Client: Which surface of this Crassostrea gigas C1q domain-containing protein does my 85-residue minibinder cover?

Target: MLNSCQGGWNEFTKSNPGIRRGRVVPEGRQSQIAFHTHLTHNINNLGVHQAIEFDKVLLNEGNGYSVYTGHFVAPVSGLYVFAWTISSGDGTCLIYDVVKNNEILVHFISDAADHNDWAVSSGTAVTRMNSGDRVWIRVSDIHVPCSHTVYGTGFGTSSFAGYLLN

Starting binder: GIAATFFEVDDRVEEIWNAWAGTGQTEPDDEMLDNLDEVFDDAVRAVKQKEPGLSLKEAQDIANEMIDFALNIAAHKYADRLAKQ

Co-folded model of the target and the binder:
């Protein structure tokens, strides 16, 4: 039923001047899915459940990561690996969740609140995803007395990456 | 923020894709095209409202990126549902 939708989509972009030409619809078969992102600036005063939107995309095979949301959305169902590094410094901290959709996979802290140096929190998670499931990193709703700041400059660059296990 | 617009585009595009794909057609029909044009126009307005410093072209480029992303995901989700049958 759907195998011809991808071919017809290329002709769709030719007939819609409001839609940018060259729009690509994925084939039904994807060989590699992987992304790697990092921040290019610090983000201060993050709110509860606010997503960390990693703005520099080094790799986005399969086009599952969006800078506009900070979410990775699985294009295909399968087993995925995610890795992240969250940096804080100069009396700041971040309490964060790594979530799949709305379920917490991991809850962590990166805490430099008591000193003038760097704190780094890194982790890895493996989870099965259905197509359309989202993995993202957000500020936790746990109330502690810290400024929620994540670093993206200098040597304290925070990052988010993942790939489909094959 | 722009994220809210992105999520609205995702939902609307998925509905449009599923309705079109369910017809068995290989090319977009007028209904699909009209509905996608409406999503595009709404997204451009929402992006400019939330980021008033963007030019019209910049807002249109962002709206097209949102729709591209949404179509990619919708097509894959639909294909996965069929493969499980």
């Amino acid at each position: 039923m759907l195998n011809s939708c991808q071919g017809g989509w290329n002709e769709f972009t030719k007939s819609n001047p409001g839609i940018r030409r060259g729009r690509v619809v994925p084939e039904g078969r994807q060989s590699q899915i992987a992304f790697h992102t990092h921040l290019t600036h610090n983000i201060n005063n993050l709110g509860v459940h606010q997503a960390i939107e990693f703005d520099k995309v080094l790799l986005n095979e399969g086009n599952g990561y969006s800078v506009y949301t900070g979410h990775f959305v699985a294009p295909v169902s399968g087993l995925y690996v995610f890795a992240w590094t969250i940096s804080s410094g100069d009396g700041t901290c971040l309490i964060y969740d790594v979530v799949k959709n709305n379920e917490i996979l991991v809850h962590f802290i990166s805490d430099a609140a008591d000193h003038n140096d760097w704190a780094v929190s890194s982790g890895t998670a493996v989870t099965r995803m259905n197509s359309g499931d989202r993995v993202w990193i957000r500020v936790s709703d746990i109330h502690v007395p810290c400024s929620h700041t994540v670093y993206g400059t200098g040597f304290g660059t925070s990052s988010f990456a993942g790939y489909l296990l094959n | 923020g722009i994220a809210a617009t992105f999520f609205e585009v995702d939902d609307r595009v998925e509905e449009i894709w599923n309705a079109w794909a369910g017809t068995g057609q290989t090319e977009p029909d007028d209904e699909m095209l009209d509905n996608l044009d409406e999503v595009f126009d709404d997204a451009v307005r929402a992006v400019k409202q939330k980021e008033p410093g963007l030019s019209l072209k910049e807002a249109q480029d962002i709206a097209n990126e949102m729709i591209d992303f949404a179509l990619n995901i919708a097509a894959h989700k639909y294909a996965d549902r069929l493969a499980k049958q």

Consultant: Mostly loops and neighbouring strands, met chiefly by the binder's first and third helices. Every structure and outcome here is a computational prediction rather than a measurement.

Client: With the start as the baseline, would H76L strengthen the grip?

Consultant: No, predicted binding stays roughly where it is. H76, in helix 3, rests against target P75 and V76. Leucine keeps P75 and trades V76 for target G28 as the binder shifts.

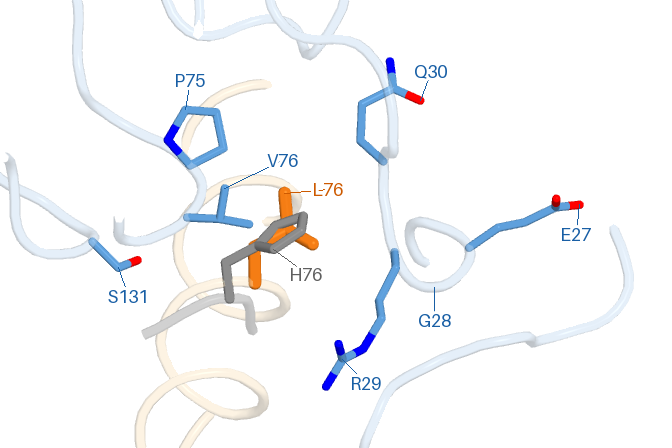
H76L near target G28, P75 and V76, with the old side chain gray, the new one orange and target residues blue. Dashes in these pictures mark polar contacts in a single prediction; the text goes by what most predictions agree on, which may be fewer bonds.

Client: Hypothetically, would L36I make binding worse or better?

Consultant: Neither, in the model. The pose moves, but either greasy side chain reaches from helix 2 to target W9.

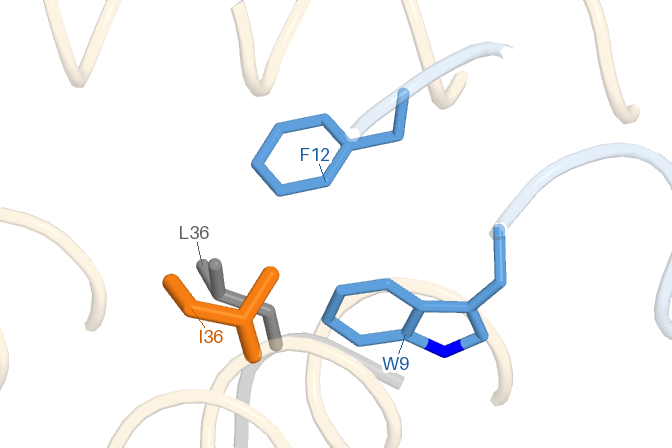
L36I with target W9 and F12.

Client: How should K77Y affect complex formation?

Consultant: It is predicted to be strongly disfavoured. K77, in helix 3, lies against target S131 and G132, its backbone hydrogen-bonding to S131. The variant cannot be placed reliably; perhaps a rigid ring fits poorly where flexible lysine can bend.

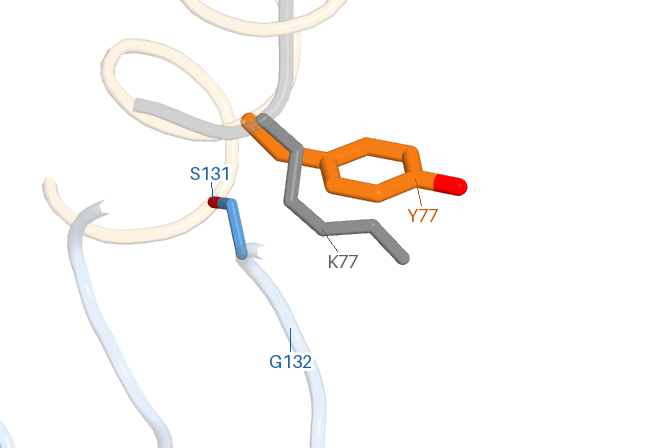
K77Y with target S131 and G132.

Client: Would L71E bind any differently from the baseline?

Consultant: Essentially no differently, by prediction. This helix 3 leucine touches target W9, whereas glutamate only grazes target R20, R21 and R23. Binder L36 also leaves W9, suggesting those contacts are dispensable.

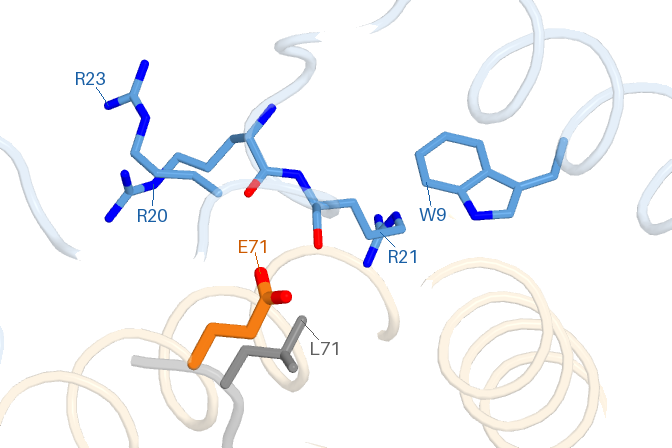
L71E with target W9, R20, R21 and R23.

Client: Is F69P favourable or unfavourable?

Consultant: Very unfavourable in the prediction. F69 covers target G64, S66 and V73, and the variant has no dependable pose. Proline removes the ring and probably also disrupts helix 3.

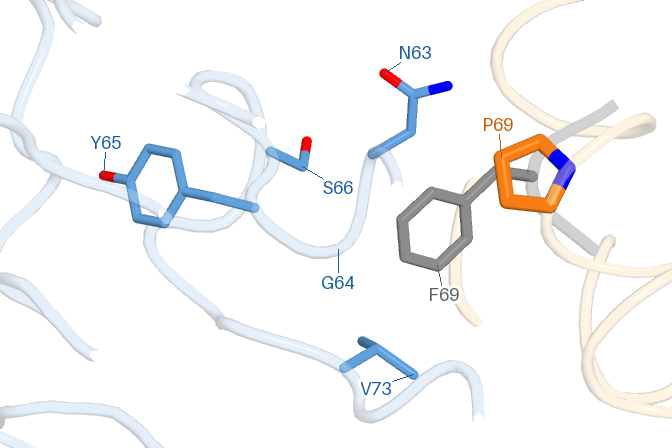
F69P with target G64, S66 and V73.

Client: Would D80P tighten the hold?

Consultant: No, it is predicted to weaken it. D80, late in helix 3, hydrogen-bonds to target S77 and touches S131. With proline the placement becomes uncertain, plausibly because it cannot make that side-chain bond and strains the helix.

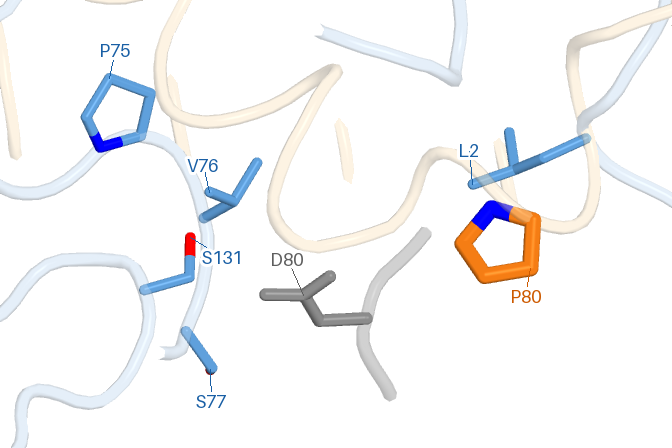
D80P, laid onto the earlier design's pose, with target S77 and S131.

Client: Would H76N be better or worse?

Consultant: Neither, as computed. Asparagine gives up histidine's contact with target V76, but stays against P75 and hydrogen-bonds to its backbone, which may compensate.

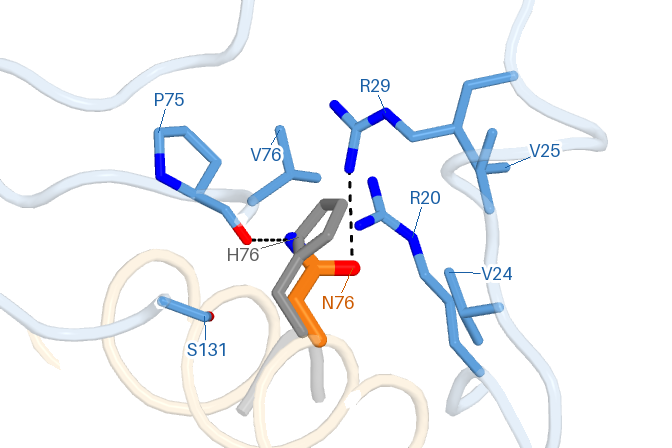
H76N with target P75 and V76.

Client: What is the forecast for H76I?

Consultant: Complex formation is predicted to be heavily disfavoured. No trustworthy arrangement replaces histidine's packing against target P75 and V76. Since leucine and asparagine are tolerated, the likely trouble is isoleucine's branching right next to the backbone.

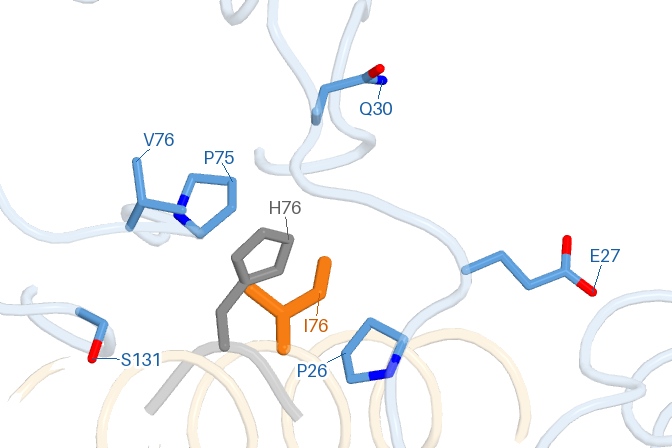
H76I with target P26, P75 and V76.

Client: Would E65L change binding?

Consultant: Yes, it is expected to be far weaker. E65, in helix 3, both touches and hydrogen-bonds to target Y68. Leucine cannot supply that bond, which may be why its pose is unresolved.

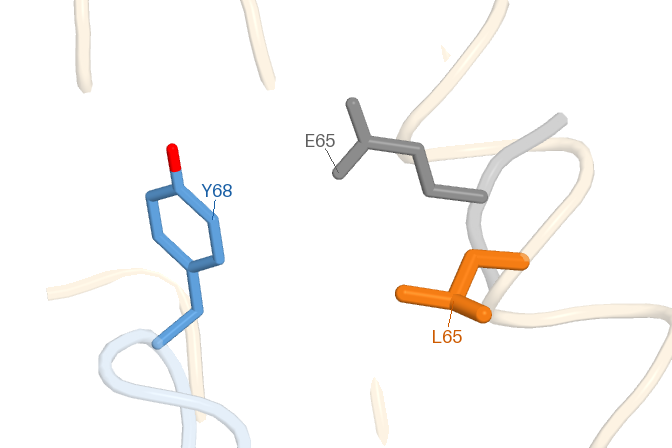
E65L with target Y68.

Client: Does D80R count as favourable or unfavourable?

Consultant: Strongly unfavourable, as modelled, with no convincing pose. A long, positive side chain replaces the acid that bonds to target S77, so charge, bulk or both may be responsible.

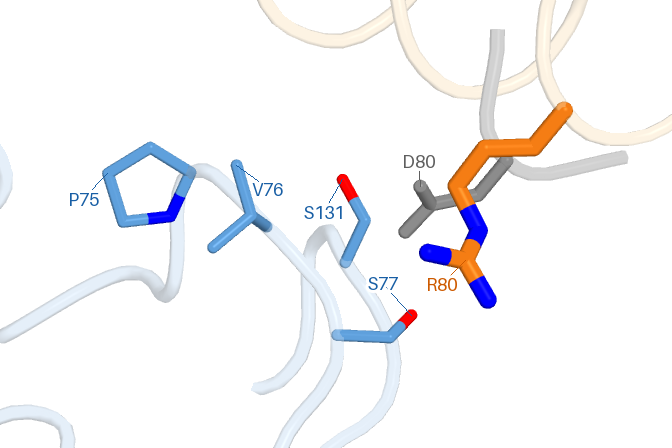
D80R with target S77 and S131.

Client: Would I2L strengthen the grip?

Consultant: Yes, predicted binding is far stronger. Both side chains meet target Y68 from the loop before helix 1, but the binder resettles. Binder A3 gains a backbone-to-backbone hydrogen bond with Y68, binder D37 bonds to target N16, and binder N64 to the backbone of target G18. Leucine's shape may permit this seating. I2L becomes the baseline.

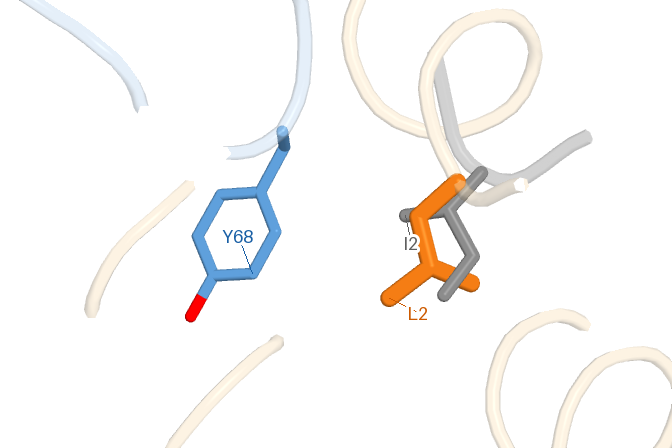
I2L with target Y68.

Client: Would adding I73V make things worse or better?

Consultant: Much worse, by prediction. Binder I73, in helix 3, presses on target V73 and P75, which the shorter valine merely brushes. The pose shifts and binder F7 loses target T69. Despite new contacts elsewhere, filling this hydrophobic spot seems important.

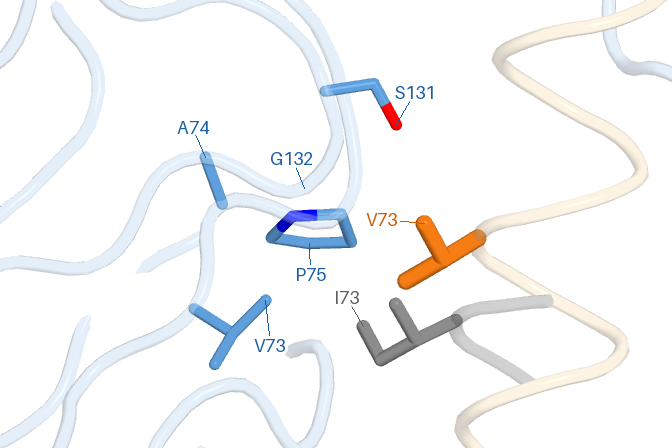
Binder I73V with target V73, A74 and P75.

Client: How should W17G affect complex formation?

Consultant: It is predicted to be disfavoured. W17, in helix 1, leans on target V25, while glycine makes no lasting contact, and the hydrogen bonds from binder D37 and N64 disappear. Glycine may also loosen the helix.

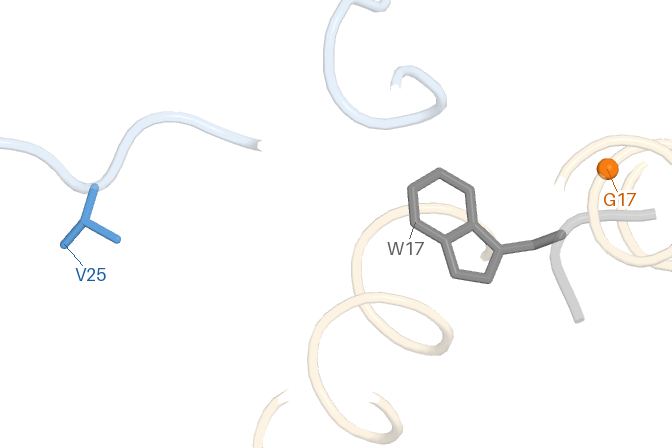
W17G with target V25.

Client: Would D80E bind any differently from the baseline?

Consultant: Yes, more strongly in the model. Glutamate keeps the hydrogen bond to target S77, adds one to its backbone and touches target V76, although binder D37 loses target N16. The extra reach probably positions the acid better. The baseline is now I2L+D80E.

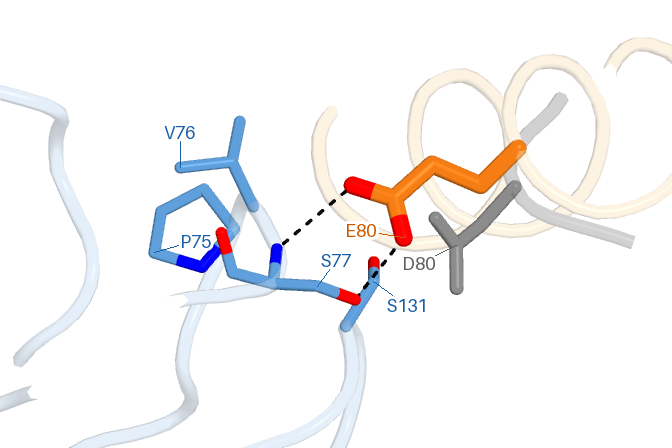
D80E with target V76, S77 and S131.

Client: Is A3W favourable or unfavourable?

Consultant: Highly unfavourable, as computed. Alanine, at the start of helix 1, sits against target T69. The variant has no reliable placement, suggesting too little room for tryptophan.

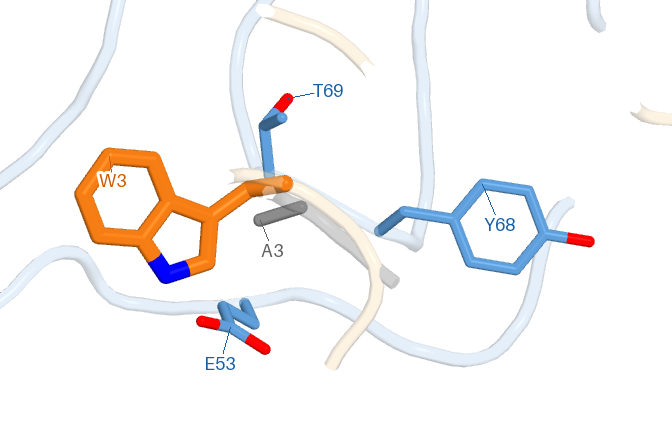
A3W with target E53, Y68 and T69.

Client: Would F6Q firm up the hold?

Consultant: Yes, the predicted gain is large. F6, in helix 1, lies across target S66, Y68 and T69. Glutamine keeps T69 and hydrogen-bonds to S66, while in the shifted pose binder N72 gains a bond to the backbone of target N63. This hydroxyl-rich patch apparently suits an amide. The baseline becomes I2L+F6Q+D80E.

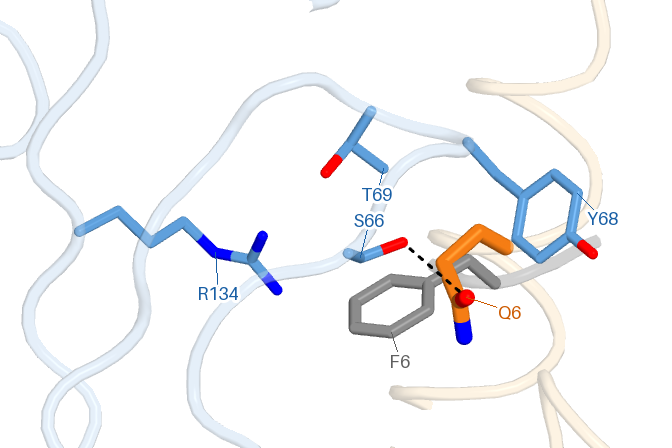
F6Q with target S66, Y68 and T69.

Client: Hypothetically, is N64T better or worse?

Consultant: Neither, by prediction. In this baseline, binder N64 in helix 3 has no consistent partner. Threonine reaches target F12, but that contact brings no evident benefit.

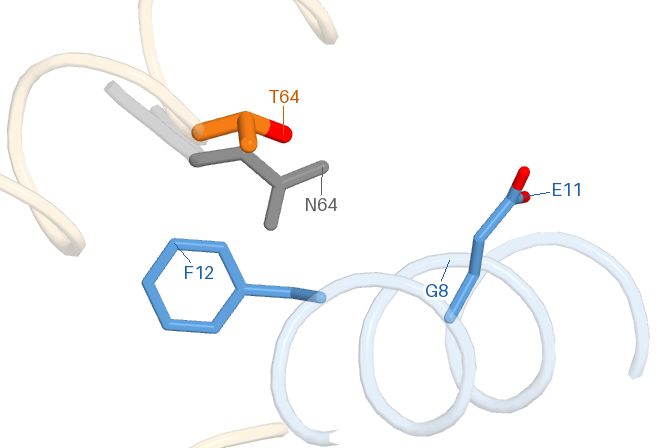
N64T with target G8, E11 and F12.

Client: What would F69L do to complex formation?

Consultant: It is predicted to be disfavoured. The ring now spans target N63, G64, Y65, S66 and V73, while leucine retains only N63 and S66. Leucine suits helices, so lost coverage is the likelier cause.

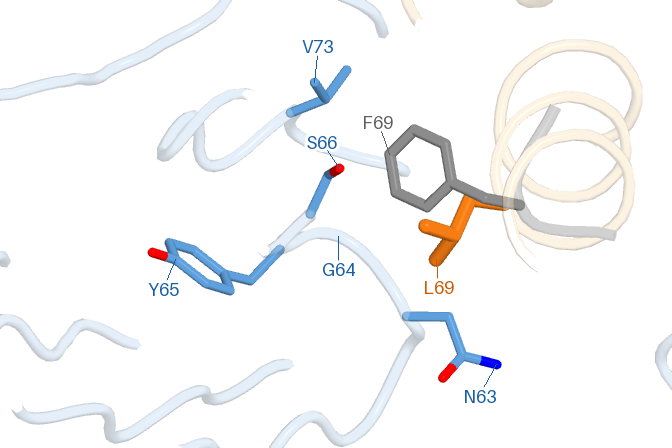
F69L with target N63, G64, Y65, S66 and V73.

Client: Which design ranks highest overall?

Consultant: I2L+F6Q+D80E, predicted to bind far better than the start, with a confidently modelled interface.

Its sequence: GLAATQFEVDDRVEEIWNAWAGTGQTEPDDEMLDNLDEVFDDAVRAVKQKEPGLSLKEAQDIANEMIDFALNIAAHKYAERLAKQ

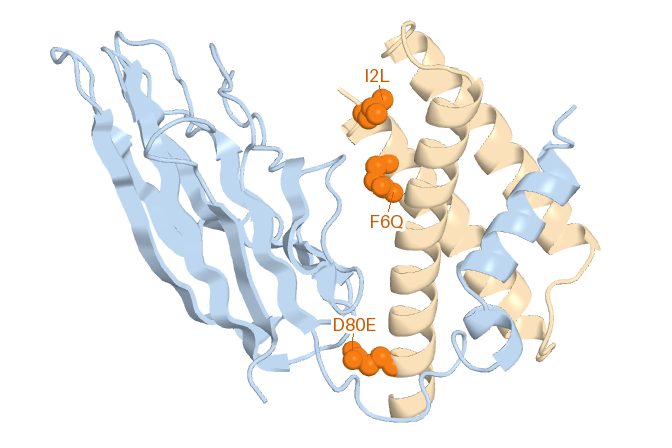
The whole final complex, with the target pale blue, the binder pale orange and the side chains changed by I2L+F6Q+D80E as orange spheres.

Client: What does this target want from a binder?

Consultant: The predictions favour a hydrophobic centre on helix 3: a broad ring at binder 69 over the target's N63 to S66 loop, and isoleucine at 73 against target V73 and P75. Around it they favour polar groups of suitable reach, with E65 bonding to target Y68, Q6 to target S66 and E80 to target S77. They also favour leucine at 2 beside target Y68, a small residue at 3, and keeping binder W17 and K77. Binder F7 and D10 meet target R134, the latter through a salt bridge, though no variant tests them.

Binder positions 36, 64 and 71 accept the edits tried, and 76 accepts leucine or asparagine. The predictions argue against proline at 69 or 80, smaller side chains at 17, 69 or 73, bulky rings at 3 or 77, leucine at 65, isoleucine at 76 and arginine at 80.